The target is a DUF4160 domain-containing protein from Granulicella, or possibly one domain of it.

Target sequence: MPTILRFRGFNIMVFTDDHEPAHIHARGRGVQAVFLLNCAGGPVLLQRSEGTTVAEEAALARFITENRAILCEAWEELHGHTRSA

Starting antibody Fv, numbered sequentially along each chain: VH: QVQLVQSGAEVKKPGSSVKVSCKASGGTFKPLAVSWVRQAPGQGLEWMGGIVPINGKTNYAQKFQGRVTITADESTSTAYMELSSLRSEDTAVYYCARLFGGDDDDDDDDDDDEPIWGQGTTVTVSS VL: QSALTQPASVSASPGQSITISCTGTSSDVRLLQLVSWYQQHPGKAPKLLIFDVDKRASGVSHRFSGSKSGNTASLTISGLQAEDEADYYCSSILSPIRDVFGTGTKVTVL

In silico complex, binder last:
Amino acid sequence: MPTILRFRGFNIMVFTDDHEPAHIHARGRGVQAVFLLNCAGGPVLLQRSEGTTVAEEAALARFITENRAILCEAWEELHGHTRSA
Amino acid sequence: QVQLVQSGAEVKKPGSSVKVSCKASGGTFKPLAVSWVRQAPGQGLEWMGGIVPINGKTNYAQKFQGRVTITADESTSTAYMELSSLRSEDTAVYYCARLFGGDDDDDDDDDDDEPIWGQGTTVTVSS
Amino acid sequence: QSALTQPASVSASPGQSITISCTGTSSDVRLLQLVSWYQQHPGKAPKLLIFDVDKRASGVSHRFSGSKSGNTASLTISGLQAEDEADYYCSSILSPIRDVFGTGTKVTVL
Repeated sequence: MPTILRFRGFNIMVFTDDHEPAHIHARGRGVQAVFLLNCAGGPVLLQRSEGTTVAEEAALARFITENRAILCEAWEELHGHTRSA
Repeated sequence: QVQLVQSGAEVKKPGSSVKVSCKASGGTFKPLAVSWVRQAPGQGLEWMGGIVPINGKTNYAQKFQGRVTITADESTSTAYMELSSLRSEDTAVYYCARLFGGDDDDDDDDDDDEPIWGQGTTVTVSS
Repeated sequence: QSALTQPASVSASPGQSITISCTGTSSDVRLLQLVSWYQQHPGKAPKLLIFDVDKRASGVSHRFSGSKSGNTASLTISGLQAEDEADYYCSSILSPIRDVFGTGTKVTVL
């Protein structure tokens, strides 16, 4: 999965498989969290996590929200999106 | 270690087309995205467009829309840029670059994510 | 179309510090998320100095630093040397296949 951004030791990655709703993997130091992007509007939502702390998850959600525009554009470009978001 | 190697210099007449190739050297290097950037003599750097090789998705700068076509051949790790209806103002050095991308399993700081540029291809349009 | 605006030229004496600004338009919130800086000597290809706003490329002197505040990214060159005389460009990656380059700044060492 390609890395789009980096944040405090996490790689912020977009899936290249387009069979899922738009979402982000944040992975670093053997831990990870997955966030739903909600590119059409609404909050960035933690979907699941493995080994991340609550503080890390909150910081990640804030970072992903602040950078949603580039992450959503990356999702569309990497998945060859055929519909408007 | 990994390099982007471009095709050689070209001299073209107005109204013709040019196709520049950009091959990734060093094994199975498959960039997430390949961009094309040009620089006319005495002028700044100008982004022309890019492609995602895995799915063929392209985006073009508005200035070049309708004249530029970017393609990729994933099996040969080669991207191509074709510019049609050439004019003298298209005389420039054309670069391919991996400006965006990185490894999803990189365990080091970020040196592997640095932009990589091809050596440039000079295209001269003269009558 | 949106551009990153840089001063046309900056000059200073050897040993001084300079800062080159790169200002985005307020109409595109993506313009300063992933900023790079390039150095270009006459007749040469651009050389990467800074990527991801403030990370130095391999082999680049610690005299070069990058930062961002608001709608402006900055390249600072400390301890200015004669070989720093060159053109400098900022760039921003807006998405995997959408980029923009700044207008360029000529640095003259007096």

All structures and outcomes here are computed predictions of the interface, and none has been checked by experiment.

## Trial 1: light-chain 96

The first substitution was P to L at light-chain position 96, in CDR-L3, where the proline packed against A74 in a target helix. The predicted interface was a large improvement on the starting antibody, and this became the working design.

Leucine kept A74, reached target E77 and L78, and hydrogen-bonded to E77 through its backbone. Its longer side chain and its backbone NH, which proline lacks, probably both helped. Light-chain R30 also picked up target I70, while light-chain I97 lost its backbone hydrogen bond to E77 and light-chain R98 its salt bridge to target E73.

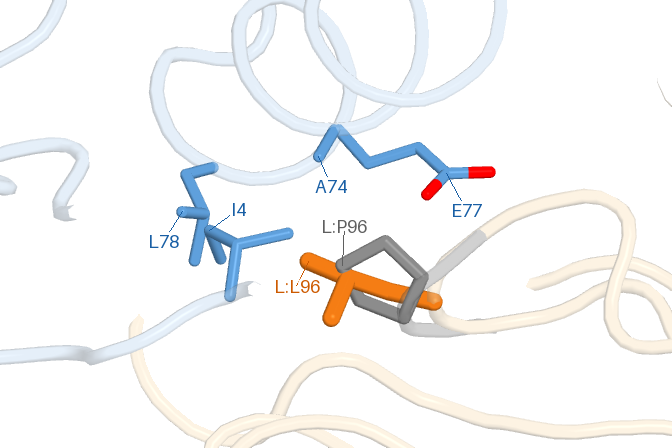
P to L at light-chain 96 near target I4, A74, E77 and L78, with the old side chain gray, the new one orange and target residues blue. Throughout, dashed lines are the polar contacts of just the one model drawn; a bond that most other predictions lack is treated as absent in the text.

## Trial 2: heavy-chain 109 and light-chain 97

This trial paired D to Q at heavy-chain position 109 with I to N at light-chain position 97. The aspartate only brushed target R6 and N11, and the isoleucine packed on target E77. The variant showed a large loss in predicted affinity and was dropped.

No reliable complex emerged. Losing the isoleucine's nonpolar packing is a plausible cause, but the substitutions were not tested separately.

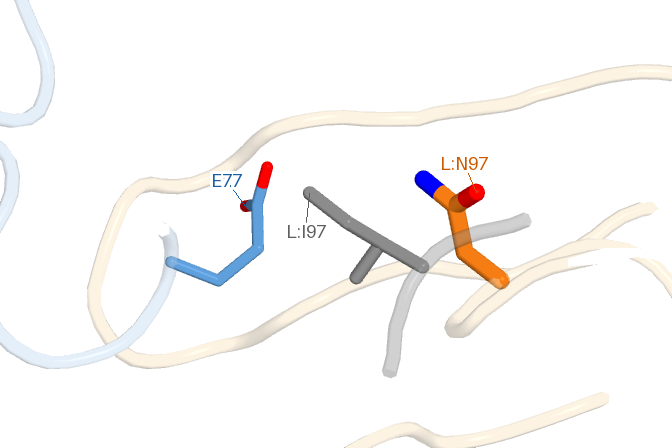
I to N at light-chain 97, beside target E77.

## Trial 3: heavy-chain 100 and light-chain 95

F to L at heavy-chain position 100 came with S to R at light-chain position 95. The CDR-H3 phenylalanine lay against target I4 and I70, while the serine touched target E73 and hydrogen-bonded to E77. With both applied, contact with the target was expected to weaken sharply, so neither was kept.

The binder had no dependable placement. Arginine might seem suited to the glutamates, but it may have been too large for the space, or leucine may have been a poor stand-in for the ring.

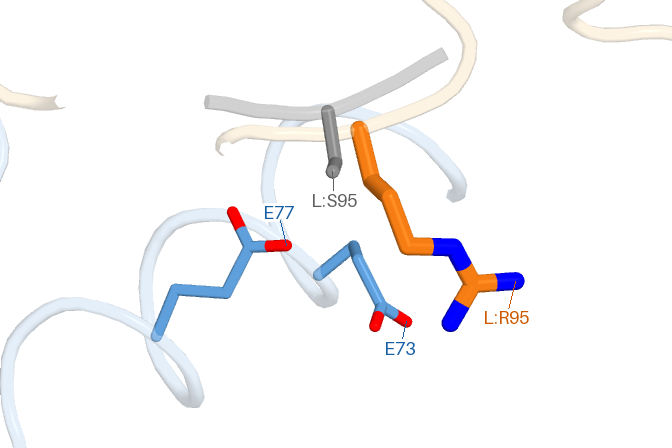
S to R at light-chain 95 near target E73 and E77, with the variant overlaid on the earlier pose.

## Trial 4: light-chain 95

S to A at light-chain position 95 removed the hydroxyl that bonded to target E77. This weakened predicted affinity, and the serine stayed.

Alanine still packed on target E73, and light-chain I97 regained its backbone bond to E77. That apparently did not make up for the serine's hydrogen bond to the glutamate.

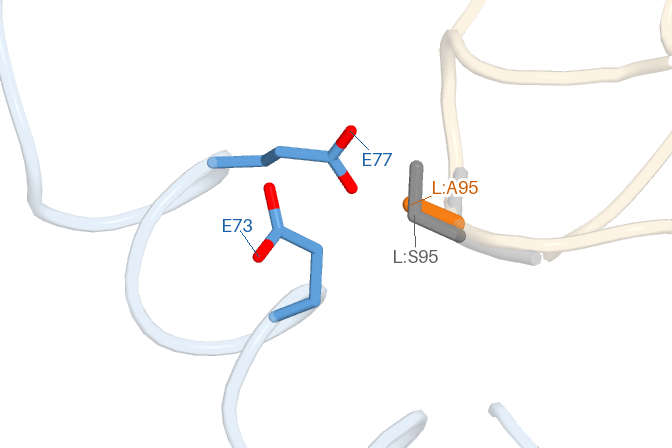
S to A at light-chain 95, with target E73 and E77.

## Trial 5: light-chain 34

Next was L to F at light-chain position 34, a CDR-L1 residue resting on target L5 and I70. The modelled result was essentially no change from the working design, which kept its leucine.

Phenylalanine touched the same residues, while light-chain R30 slipped off I70. This hydrophobic patch seemed to accept either side chain without rewarding extra bulk.

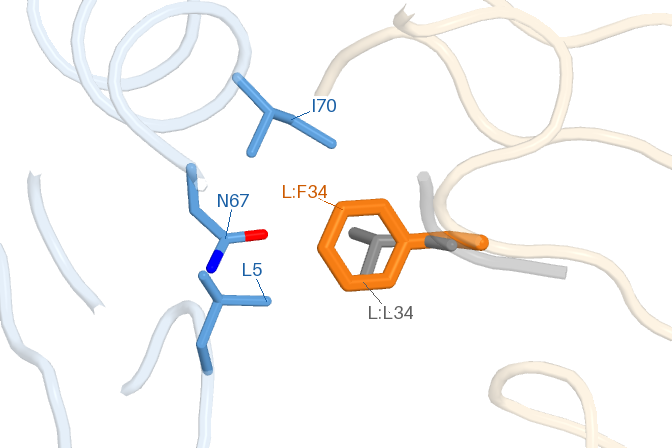
L to F at light-chain 34, near target L5, N67 and I70.

## Trial 6: light-chain 30

R to D at light-chain position 30 reversed the charge of a residue that packed on target A69 and I70 and formed a salt bridge with E73. Predicted affinity came out about level, and the substitution was not adopted.

Aspartate made no lasting contact with the target. The arginine's interactions therefore looked dispensable, perhaps because an exposed salt bridge gains little over contact with water.

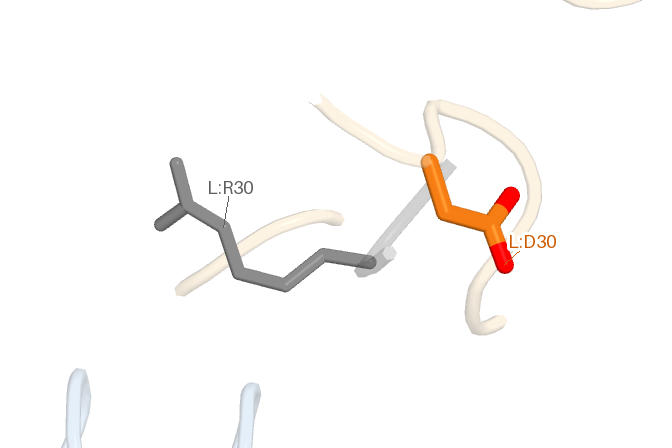
R to D at light-chain 30, with the old binder overlaid on the new pose and no target residue near enough to draw.

## Trial 7: light-chain 95

S to G at light-chain position 95 removed the whole side chain that met target E73 and E77. With this applied, contact was predicted to weaken, and serine was again retained.

Glycine only grazed target I70, E73 and E77. Light-chain I97 recovered its backbone bond to E77, but heavy-chain K57 left E77, light-chain R30 left I70, and light-chain K55 sat near the like-charged target R6. As with alanine, the missing hydroxyl was the likely problem, possibly compounded by a looser loop.

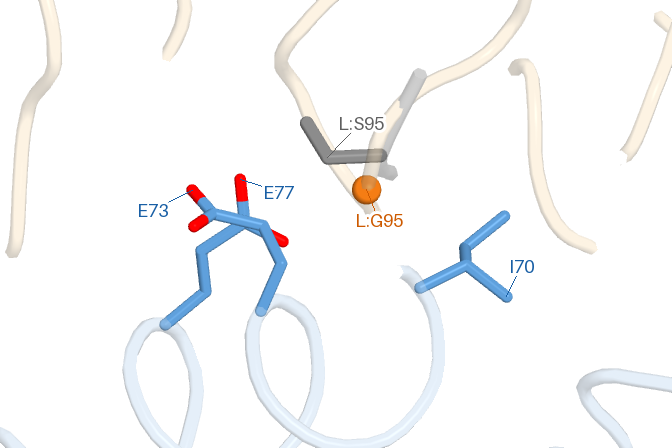
S to G at light-chain 95, with target I70, E73 and E77.

## Trial 8: heavy-chain 54 and 100

The heavy chain received I to L at position 54 and F to A at position 100. The CDR-H2 isoleucine packed on target T16, and the phenylalanine on target I4 and I70. The pair lowered predicted affinity and was set aside.

Leucine held on to T16, but alanine had no stable contact. Heavy-chain D110 gained a salt bridge to target R6, and heavy-chain K57 lost target E77. The missing ring is the likelier cause, though it was not isolated.

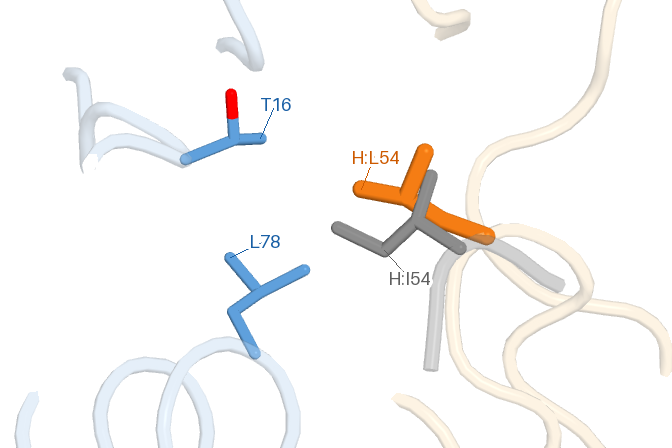
I to L at heavy-chain 54, near target T16 and L78.

## Trial 9: heavy-chain 52

V to Y at heavy-chain position 52 enlarged a CDR-H2 residue that packed on target E77. The prediction was a large regression from the working design, so valine remained.

No trustworthy binding arrangement was found. Tyrosine probably needed more room than there was against the target helix.

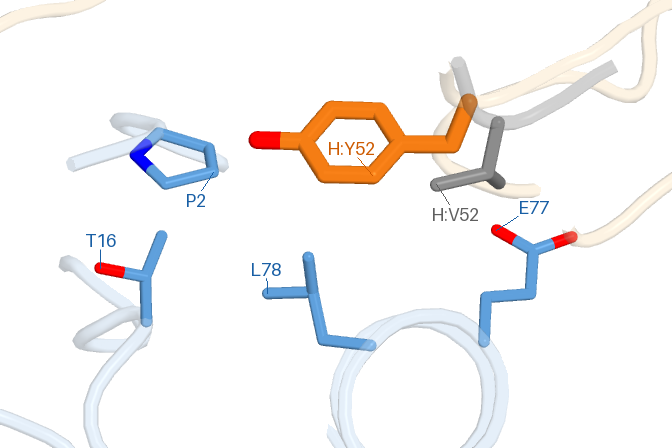
V to Y at heavy-chain 52, among target P2, T16, E77 and L78.

## Trial 10: light-chain 33 and 55

The light chain took Q to K at position 33 and K to E at position 55. The glutamine packed on target I70, and the CDR-L2 lysine lightly touched target R6. The variant gained in predicted affinity and became the working design.

Light-chain K33 now lay against target N67. Light-chain E55 had no persistent contact, but nearby light-chain D52 formed a salt bridge with R6. Removing a positive charge beside that arginine may have favored the pairing, although neither substitution can be credited alone.

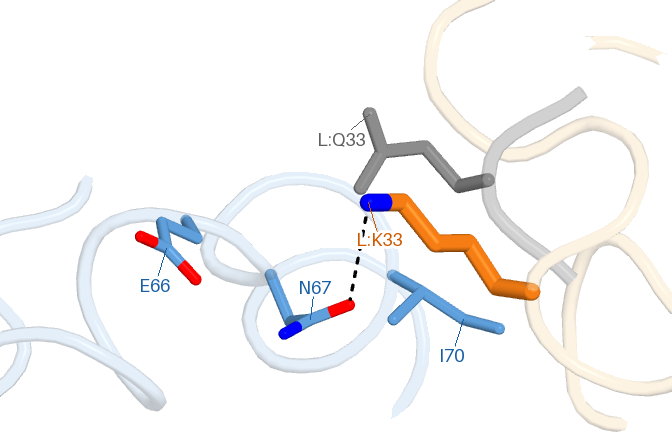
Q to K at light-chain 33, with target E66, N67 and I70.

## Trial 11: heavy-chain 52 and 103

V to H at heavy-chain position 52 was combined with D to W at heavy-chain position 103. The valine rested on target E77. The aspartate packed on target T16 and hydrogen-bonded to its side chain and backbone, despite lying near the like-charged target D17. Together, these were expected to weaken contact severely, and they were discarded.

The complex could not be modelled with confidence. Histidine may have crowded the helix as tyrosine seemed to, and tryptophan could not accept the aspartate's hydrogen bonds. Either might have been responsible.

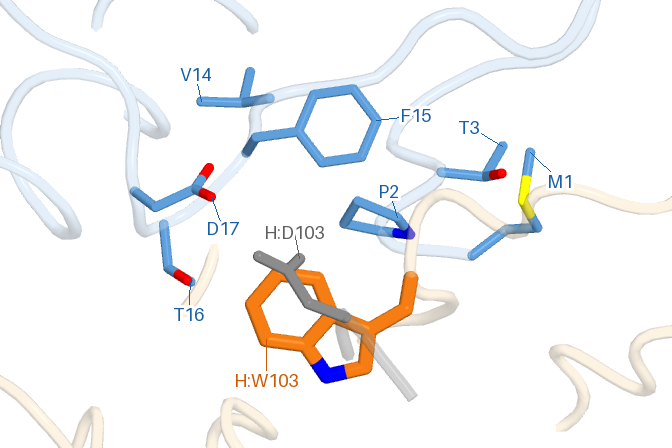
D to W at heavy-chain 103, overlaid on the earlier pose near target residues including M1, V14, T16 and D17.

## Trial 12: light-chain 94 and 97

This trial made L to D at light-chain position 94 and I to V at light-chain position 97. The leucine just reached target I70, and the isoleucine packed on target E77. Predicted affinity fell steeply, leaving the working design as it was.

Again there was no credible placement. Aspartate brought negative charge toward a helix bearing target E73 and E77, and valine offered less packing surface, so both remained suspects.

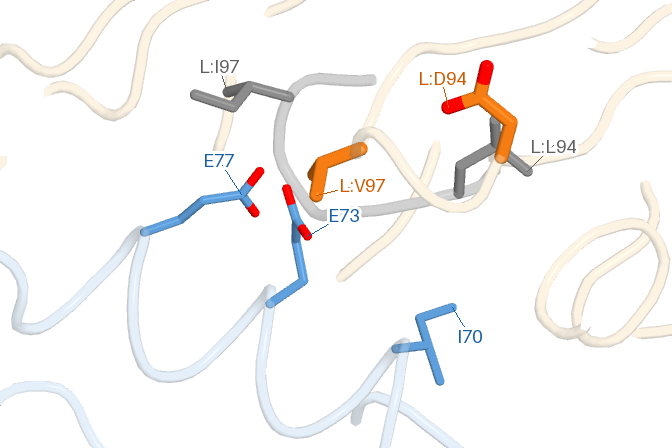
L to D at light-chain 94 and I to V at light-chain 97, overlaid on the earlier pose with target I70, E73 and E77.

## Trial 13: heavy-chain 113 and light-chain 97

D to E at heavy-chain position 113 accompanied I to Y at light-chain position 97. The aspartate packed and formed a salt bridge with target R6, while the isoleucine lay on target E77. The modelled outcome was a large step back from the working design, and neither was carried forward.

No convincing complex formed. Glutamate preserved the charge but lengthened the reach. Every variant replacing light-chain I97 had now lost its defined placement, suggesting a specific need for isoleucine, although each also carried another substitution.

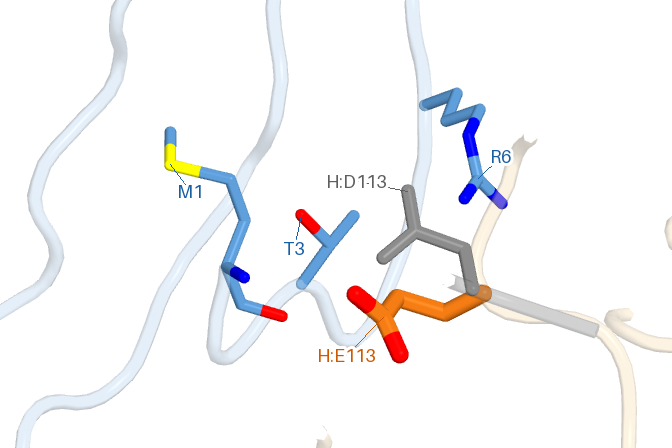
D to E at heavy-chain 113, overlaid on the earlier pose with target M1, T3 and R6.

## Trial 14: heavy-chain 52

V to T at heavy-chain position 52 put a similarly sized polar side chain where valine touched target E77. The variant lost predicted affinity and was not kept.

Threonine still packed on E77 and added a hydrogen bond to its backbone, so the contacts alone did not explain the loss. Burying a hydroxyl may have cost more than the bond returned. Alongside tyrosine and histidine, this pointed to a small, nonpolar site.

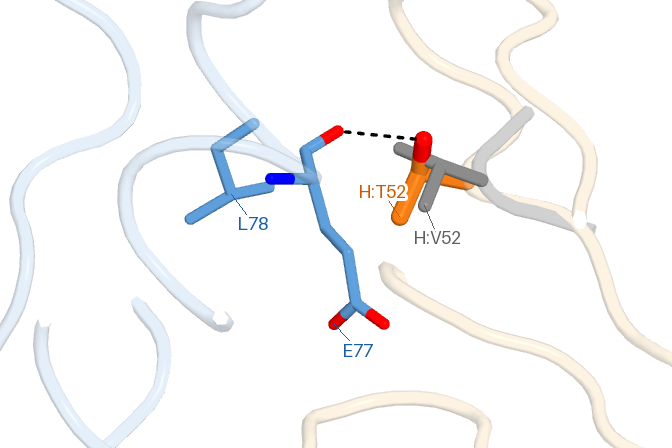
V to T at heavy-chain 52, beside target E77 and L78.

## Trial 15: heavy-chain 32 and 100

L to I at heavy-chain position 32 was tried with F to Y at heavy-chain position 100. The CDR-H1 leucine packed on target P2 and L78, and the phenylalanine on target I4. With both applied, contact was predicted to weaken, so the original residues stayed.

Isoleucine kept P2 but lost L78. Tyrosine kept I4 and hydrogen-bonded to its backbone, yet heavy-chain D103 lost its bond and packing with target T16, and light-chain D52 its salt bridge to target R6. Either substitution could have shifted the fit enough to outweigh the new bond.

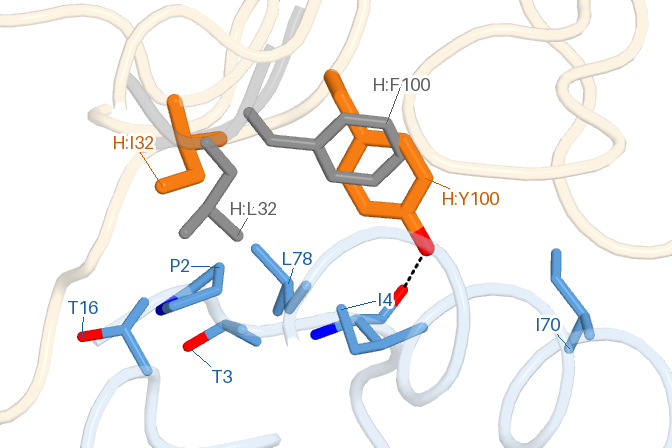
L to I at heavy-chain 32 and F to Y at heavy-chain 100, near target P2, T3, I4, T16, I70 and L78.

## Trial 16: light-chain 32

L to F at light-chain position 32 changed a CDR-L1 residue with no regular target contact. It improved predicted affinity and was taken into the working design.

Phenylalanine made no steady contact either, but light-chain D52 gained a hydrogen bond to the backbone of target R6. The effect was presumably indirect, perhaps through the ring settling neighboring loops.

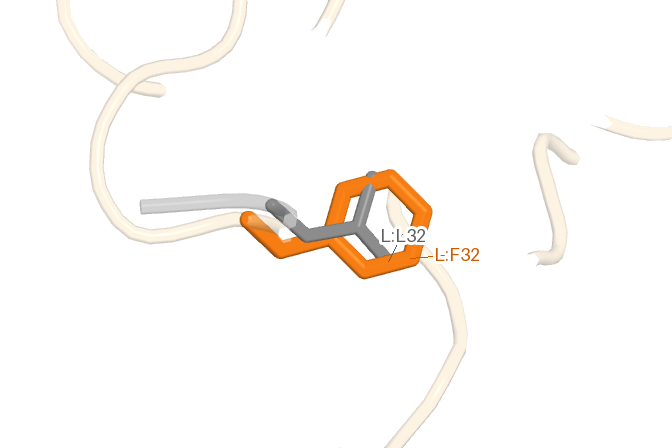
L to F at light-chain 32, with no target residue close enough to show.

## The resulting design and what the target favors

The best design carried P to L at position 96, Q to K at position 33, K to E at position 55 and L to F at position 32, all in the light chain. Its interface was confidently modelled and predicted to be far better than the starting one.

Final sequence: VH: QVQLVQSGAEVKKPGSSVKVSCKASGGTFKPLAVSWVRQAPGQGLEWMGGIVPINGKTNYAQKFQGRVTITADESTSTAYMELSSLRSEDTAVYYCARLFGGDDDDDDDDDDDEPIWGQGTTVTVSS VL: QSALTQPASVSASPGQSITISCTGTSSDVRLFKLVSWYQQHPGKAPKLLIFDVDERASGVSHRFSGSKSGNTASLTISGLQAEDEADYYCSSILSLIRDVFGTGTKVTVL

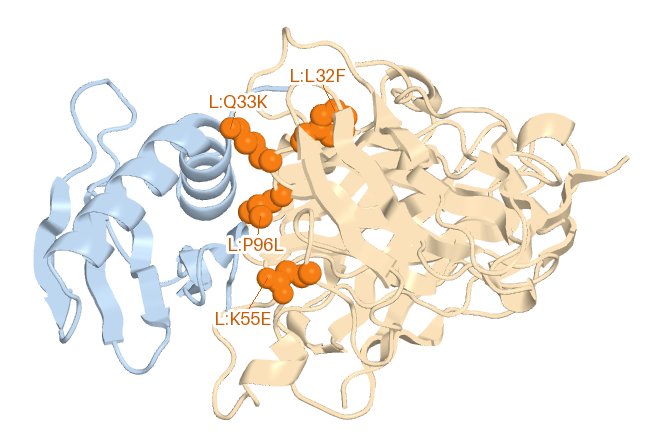
The final complex, with the target pale blue, the binder pale orange and side chains differing from the start as orange spheres.

The predictions favored close nonpolar packing along the target helix around A74, E77 and L78, with a few well-placed hydrogen bonds. Leucine at light-chain 96 and serine at light-chain 95 had the clearest support, and isoleucine at light-chain 97 looked worth keeping. Heavy-chain N55 bonded to the backbone of target E77 and L78, while heavy-chain 52 did best as a small, nonpolar valine.

On the neighboring surface, the models favored retaining heavy-chain F100 on target I4 and heavy-chain L32 on target P2 and L78, though these were only changed in pairs. Light-chain 34 accepted leucine or phenylalanine against target L5 and I70, and light-chain K33 ended up packing on I70 and bonding to the backbone of target E66. Target R6 suited acidic partners, heavy-chain D113 and light-chain D52, with light-chain F51 and E55 packed alongside. Behind the interface, phenylalanine was preferred to leucine at light-chain 32.

The predictions argued against bulky or polar residues at heavy-chain 52, losing the hydroxyl at light-chain 95 and, more tentatively, placing positive charge near target R6. They also cautioned against judging by polar contacts alone: the salt bridge from light-chain R30 was expendable, and a new hydrogen bond did not guarantee a better design.